Designing a minibinder against an Actinomycetes tetratricopeptide repeat protein

The target is a tetratricopeptide repeat protein from Actinomycetes, with this sequence: MMAEDLTRIYDRATFLFDNKEFVKAAELFAQLAQEEPDHLEVRMWLARAYYHSAQLGRAEEVLEAVVDRWPSEAYAHLLLARTLQRAGRADEGRQHLKIAEAMGLTE

The starting design is an 85-residue minibinder: SNDAKDAYLEPEDQATVRFLRMLQQMFRQIAAGLRALVDSPDTRKELKPRLTAMINIVVAINVYLQDQINEIREAGAREDRRRNA

A model of the two together, with the target as the first chain:
């Protein structure tokens, strides 16, 4: 995949996300994540797109890998806690919410 | 902000919370530096698990500090309610 193609896909994906086409945005962000697996920003976009399209299990899977790889990324812990809360499993997210707060994110 | 949020606390407790939050900020900066090392292509791959372990320790320290802040806030809230009951 050429860098120009990845940039074009990224721009399209963020455009779709901004227009609340979350399922379609997730499809493109998943493609980008396959091409650049160690890219925090792309993985966070993907998790957000899954979260907002109510694909909570997929969001959880992405975010668990993110917090394992980047344990100080406060936003990832926060979104994981929110994902688990929406899934009716808020207890499992309590430590992640605490980490997010301790690392400088409130609510 | 945090100052307004903590106005119900005694002055000593307000000062303690401010100090603990300053420590949290310092440790966040340390975590950011460690993360930059983990993410750097110049860092030896063998060191990356050790650096990640250090990041986890720093995060745990900040969680402990948050627990201390929360205990102060909760105790102060109980005292405030008692005075205003």
């Amino acid at each position: 995949m050429m860098a120009e193609d990845l940039t074009r896909i990224y721009d399209r994906a963020t455009f779709l996300f901004d227009n609340k086409e979350f399922v379609k945005a997730a499809e493109l962000f998943a493609q980008l994540a396959q091409e650049e697996p160690d890219h925090l920003e792309v993985r966070m976009w993907l998790a957000r797109a899954y979260y907002h399209s109510a694909q909570l299990g997929r969001a959880e899977e992405v975010l668990e890998a993110v917090v394992d790889r980047w344990p100080s990324e406060a936003y990832a812990h926060l979104l994981l806690a929110r994902t688990l809360q929406r899934a009716g499993r808020a207890d499992e997210g309590r430590q992640h919410l605490k980490i997010a707060e301790a690392m400088g994110l409130t609510e | 902000s945090n100052d307004a949020k903590d106005a119900y606390l005694e002055p000593e407790d307000q000062a303690t919370v401010r100090f603990l939050r300053m420590l949290q900020q310092m440790f966040r900066q340390i975590a950011a530096g460690l993360r930059a090392l983990v993410d750097s292509p110049d860092t030896r791959k063998e060191l990356k698990p050790r650096l990640t372990a250090m990041i986890n320790i720093v995060v745990a320290i900040n969680v402990y500090l948050q627990d201390q802040i929360n205990e102060i806030r909760e105790a102060g809230a109980r005292e405030d309610r008692r005075r205003n009951a």

Every structure and outcome here is predicted by computation rather than measured.

If we make Q24Y in the binder, do we lose affinity? Yes, predicted affinity falls sharply. Gln24, on the binder's second helix, only grazes the target's Ala102. With tyrosine there, the binder can no longer be placed on the target with confidence. A rigid aromatic ring may be hard to accommodate at this edge of the interface. The starting design remains the current lead.

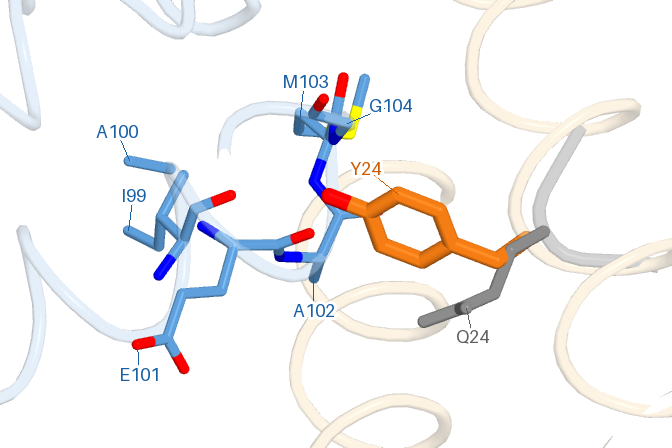
Q24Y is overlaid on the earlier pose near target Ala102 and Met103, with the old side chain in gray, the new one in orange and target residues in blue. Throughout, dashed lines are the polar contacts of just the one model drawn; the text follows the consensus of the predictions, so the two can differ.

How does the E10K candidate bind compared with the current lead? It is predicted to bind more tightly. Position 10 lies in a binder loop, and the change swaps a negative charge for a positive one. Neither side chain makes lasting contact with the target, so the contacts do not explain the gain. E10K is carried forward.

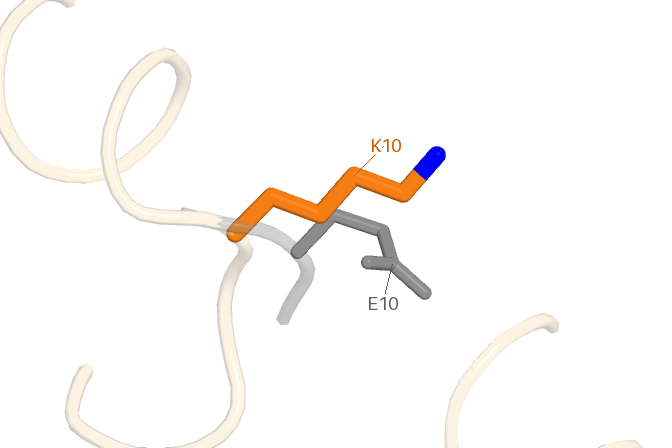
E10K is shown with no target residue close enough to be drawn.

Would N56M+N62K be a step backward for this binder? Yes, predicted binding worsens greatly. Both positions are on the binder's third helix, where Asn56 rests against target Pro71 and Asn62 against target Met103. The candidate replaces two short amides with longer side chains, one of them charged, and yields no reliable bound arrangement. Either change could be responsible.

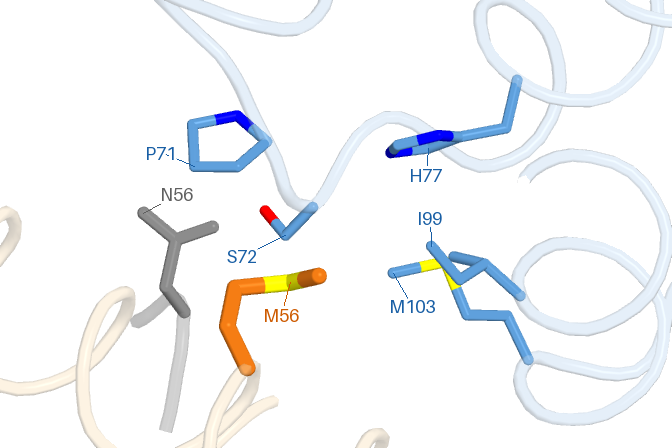
N56M is shown with target Pro71, Ser72, His77, Ile99 and Met103.

Does N56L on its own help or hurt? It hurts badly in the prediction. Leucine is close to asparagine in size, yet once it replaces the binder's Asn56 beside target Pro71, the complex becomes uncertain. Both hydrophobic replacements tried here appear in much poorer candidates, which suggests that the polarity or flat shape of the amide matters.

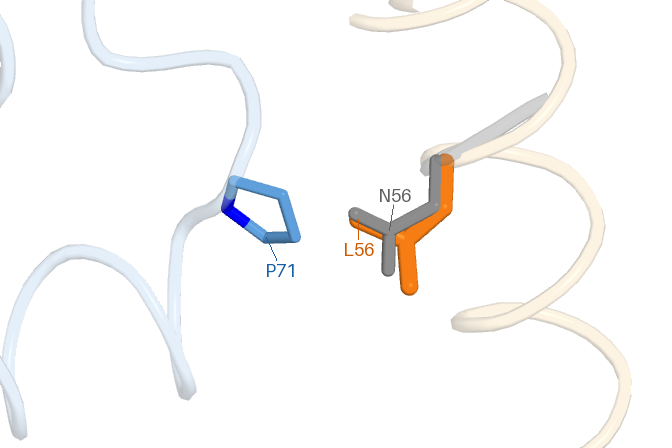
N56L is overlaid on the earlier pose beside target Pro71.

What is the verdict on A31L+D39Q: tighter, looser or the same? Much looser, according to the prediction. On the binder's second helix, Ala31 lightly brushes target Ser72 and Met103, while Asp39 forms a salt bridge with target Arg69. The candidate has no convincing position on the target. Leucine may crowd a space suited to a methyl group, and glutamine removes the charge that pairs with arginine, but the two effects cannot be separated.

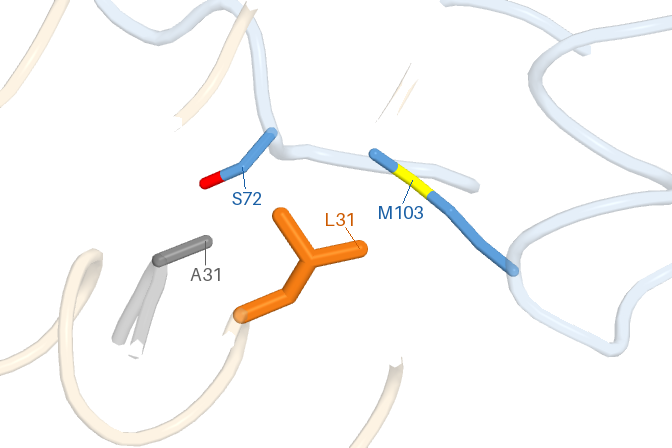
A31L is shown with target Ser72 and Met103.

If we make N62Y, do we lose affinity? Yes, computed affinity drops steeply. In the current lead, Asn62 lies against target Met103, and with tyrosine in its place no dependable complex emerges. The ring may need more room than exists where the third helix meets the target, a reading that also fits the earlier candidate with lysine here.

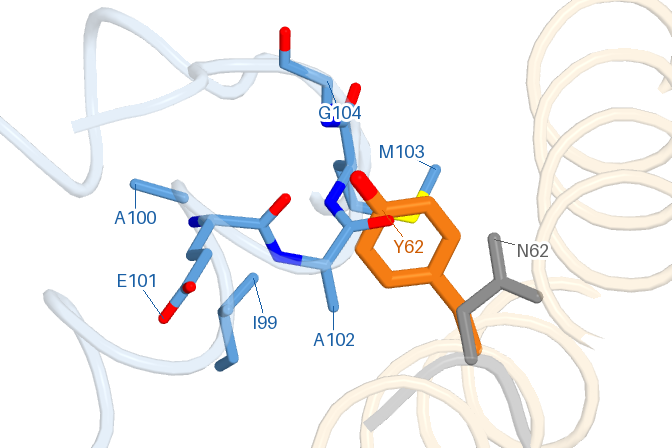
N62Y is overlaid on the earlier pose near target Ala102, Met103 and Gly104.

How does the V63F candidate bind compared with the current lead? It is predicted to bind far more weakly. Val63, on the binder's third helix, nestles against target Lys98 and Ile99. Phenylalanine is also hydrophobic, but it leaves the binder's placement unresolved. The likely lesson is that a nonpolar patch still sets limits on size and shape.

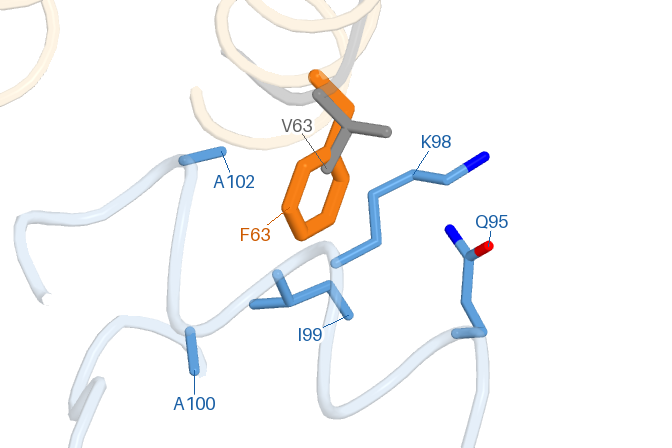
V63F is overlaid on the earlier pose near target Gln95, Lys98 and Ile99.

Would R28I+V63Y be a step backward? Yes, modelled binding becomes much worse. Arg28, on the binder's second helix, hydrogen bonds to the backbone of target Ala102 and lies against Met103 and Gly104. Isoleucine cannot make that bond, and tyrosine puts another ring where the binder's Val63 meets target Lys98 and Ile99. No trustworthy pose results. Given V63F, the ring alone could account for this, so we learn little about R28I.

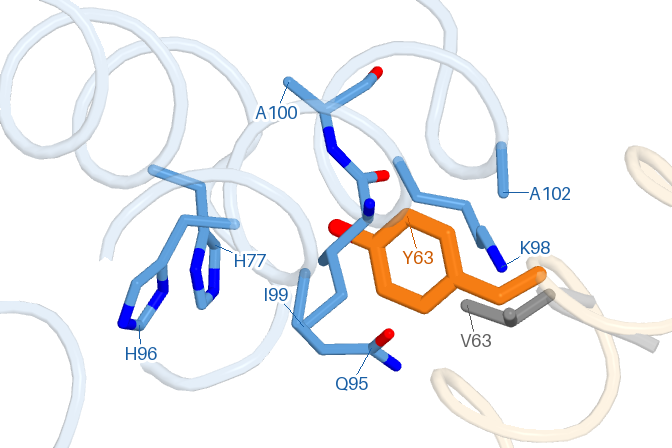
V63Y is overlaid on the earlier pose near target Gln95, Lys98, Ile99 and Ala102.

Does R35A+I55M help or hurt? It hurts predicted binding severely. Arg35, on the binder's second helix, leans on target Trp70 and forms a salt bridge with Glu73, while Ile55, on the third, covers target Pro71 and Ser72. The candidate cannot be positioned with any certainty. Alanine is probably too short to reach the tryptophan, and flexible methionine may fit less well than branched isoleucine, though neither change is tested alone.

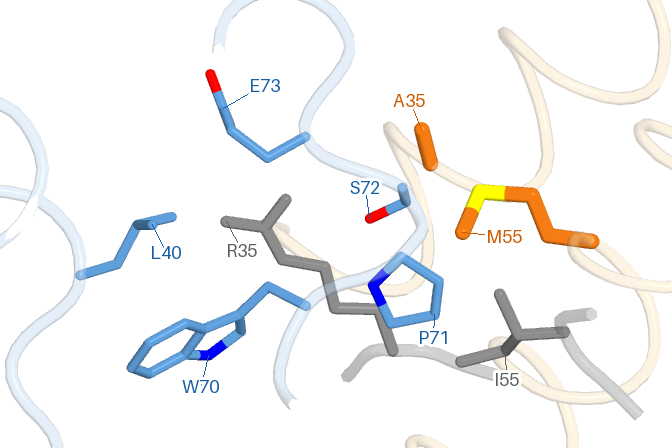
R35A+I55M is shown with target Trp70, Pro71, Ser72 and Glu73.

Is binding with R28V+R35Q tighter, looser or the same? It is predicted to be much tighter. The binder's Val28 keeps the contact with target Met103 but gives up Gly104 and the hydrogen bond to Ala102. Its Gln35 still rests on target Trp70, without the salt bridge to Glu73.

Losing polar contacts need not be costly: exposed ones compete with water, and holding a long arginine still carries a penalty. Shorter side chains may supply the useful packing more cheaply, although this candidate alone cannot say which change matters. Both join E10K in the current lead.

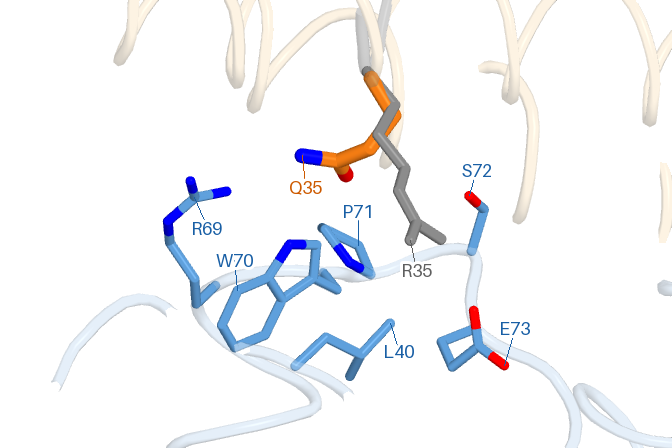
R35Q is shown with target Arg69, Trp70, Pro71 and Glu73.

If we make V28R+N84R, do we lose affinity? No, predicted affinity is about the same. The binder's restored Arg28 again hydrogen bonds to the backbone of target Ala102 and touches Met103 and Gly104, while binder Asn62 loses its packing against Ala102. Position 84, at the end of the binder's third helix, makes no stable target contact before or after.

Since arginine can return at little apparent cost, R35Q is the likelier source of the previous gain, provided N84R is not masking a loss. The current lead keeps Val28 and Asn84.

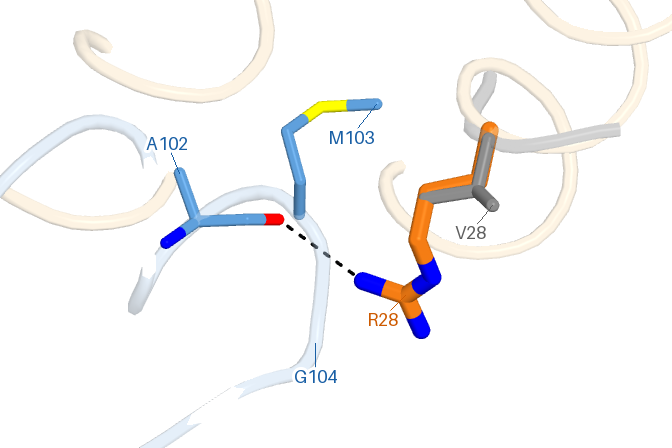
V28R is shown with target Ala102, Met103 and Gly104.

How does the D39E+V59I candidate compare with the current lead? It is expected to bind much more weakly. The binder's Glu39 keeps the salt bridge to target Arg69 and adds a hydrogen bond to Trp70. On the third helix, Ile59 retains valine's contacts with target Ser72, Ile99 and Met103 and also reaches Pro71. However, the binder's Thr52 and Asn56 both lose their hold on that proline.

Each change adds just one carbon, and one or both may nudge the helices out of their close fit. New contacts at a changed residue have to be weighed against losses elsewhere.

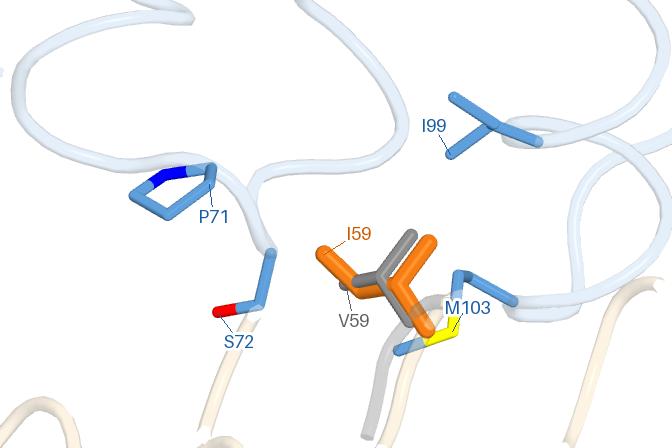
V59I is shown with target Pro71, Ser72, Ile99 and Met103.

Would Q66K be a step backward? No, the prediction is more like standing still. Gln66, on the binder's third helix, lies against target Glu101 and Ala102. Lysine keeps the Ala102 contact and trades Glu101 for a hydrogen bond to the backbone of target Glu107. Meanwhile the binder's Asn62 loses both its hydrogen bond and its packing with Ala102. The gains and losses may roughly cancel, and Gln66 stays.

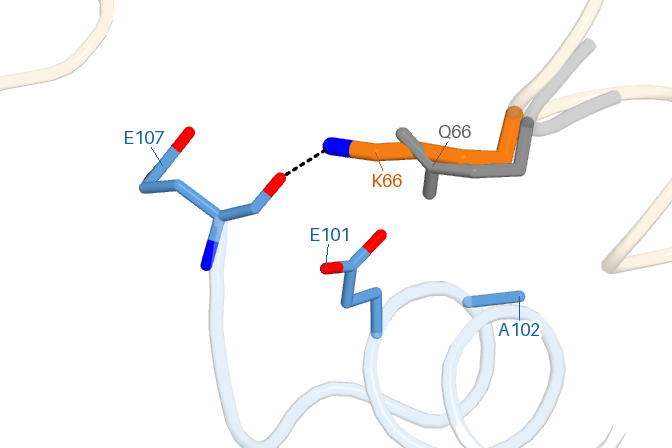
Q66K is shown with target Glu101, Ala102 and Glu107.

Does N62I+R73N help or hurt? It hurts, with a large predicted loss. The binder's Ile62 still touches target Ala102 and Met103 but cannot make asparagine's hydrogen bond to the Ala102 backbone. Farther along the third helix, Arg73 only skims target Glu101, and Asn73 has no steady partner. In addition, binder Val59 loses target Met103, and binder Gln66 loses target Glu101.

N62I is the stronger suspect, though it is not isolated. Q66K loses the same hydrogen bond with little net effect, so asparagine's compact shape may matter as much as the bond.

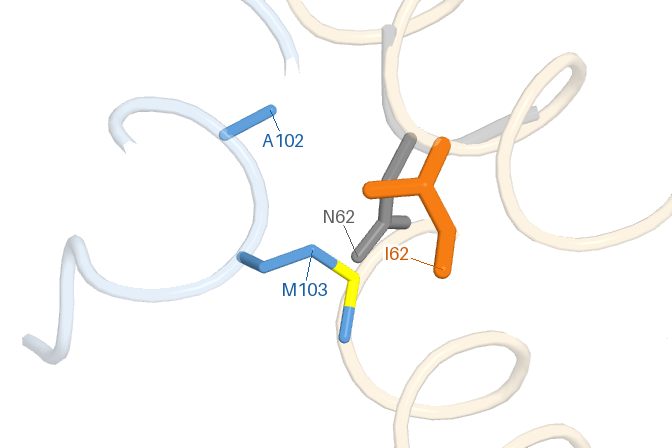
N62I is shown with target Ala102 and Met103.

What is the verdict on Q24L: tighter, looser or the same? Predicted binding is about the same. Like glutamine, the binder's Leu24 makes only glancing contact with target Ala102, so it probably buries too little surface to help. Tyrosine fares far worse here, albeit in the starting design, which suggests that this position tolerates a nonpolar side chain better than a large ring. Gln24 is retained.

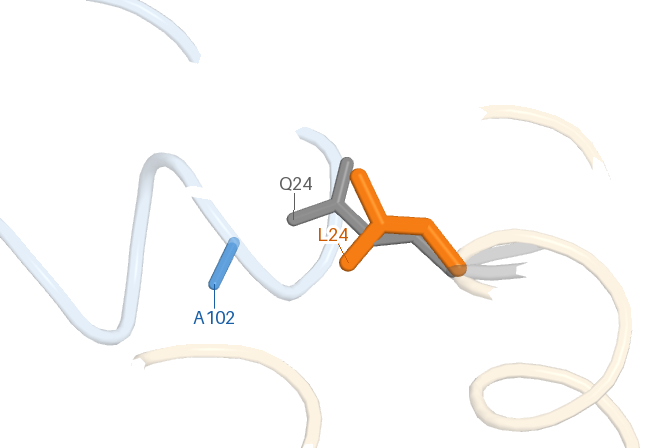
Q24L is shown beside target Ala102.

If we make D67Q+N70H, do we lose affinity? No, computed affinity is essentially kept. On the binder's third helix, Asp67 forms a salt bridge with target Lys98, whereas Gln67 makes no lasting contact. Binder position 70 has no steady partner as either asparagine or histidine. Elsewhere, binder Arg21 gains a contact with target Glu107. The salt bridge may be worth little, or the new contact may offset its loss. Neither change is carried forward.

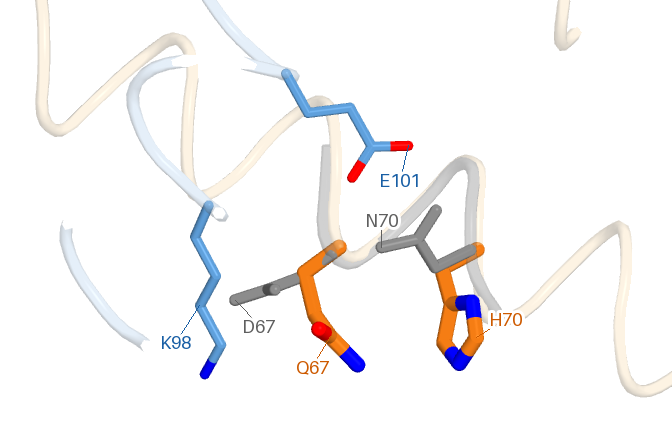
D67Q+N70H is shown with target Lys98 and Glu101.

The best design overall carries E10K+R28V+R35Q. It has a confidently modelled interface and is predicted to bind far better than the starting design. Its sequence is: SNDAKDAYLKPEDQATVRFLRMLQQMFVQIAAGLQALVDSPDTRKELKPRLTAMINIVVAINVYLQDQINEIREAGAREDRRRNA

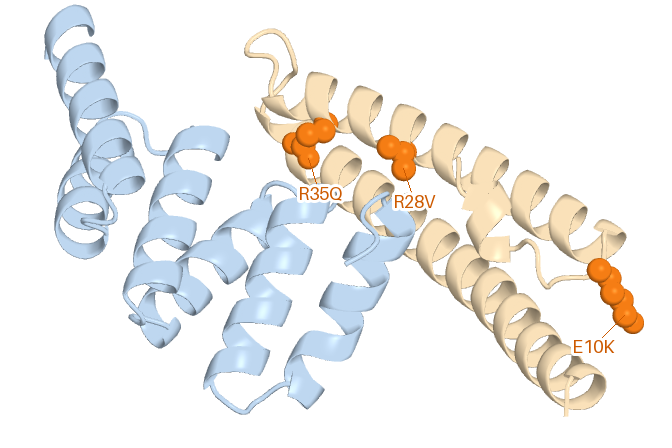
The whole final complex shows the target in pale blue and the binder in pale orange, with the side chains changed by E10K+R28V+R35Q as orange spheres.

For this target, the predictions favor a binder that fits modestly sized side chains against two neighboring surfaces: the target's loop from Trp70 to Ser72 and its helix from Lys98 to Met103. The binder's third helix carries most of the interface. Its Thr52, Ile55 and Asn56 gather around target Pro71, with asparagine preferred over leucine at 56. Binder Val59 spans target Ser72, Ile99 and Met103, and Val63 offers a small hydrophobic group to target Lys98 and Ile99. At binder position 62, the favored residue is asparagine, a compact amide that can both pack closely and hydrogen bond to the target's Ala102 backbone.

On the binder's second helix, the predictions favor a neutral glutamine at 35 against target Trp70, and accept valine or arginine at 28 against target Met103. Ala31 and Asp39, the latter paired with target Arg69, are prudent to keep, although they, like Ile55 and Val59, are changed only in pairs. Lysine is favored over glutamate at binder position 10 despite having no steady contact, and positions 24, 66 and 67 allow some variation.

The predictions argue against aromatic rings at binder positions 24, 62 and 63, and for caution with larger or greasier side chains near target Pro71. Preserving the close fit across both target surfaces appears to count for more than adding bulk or keeping every salt bridge.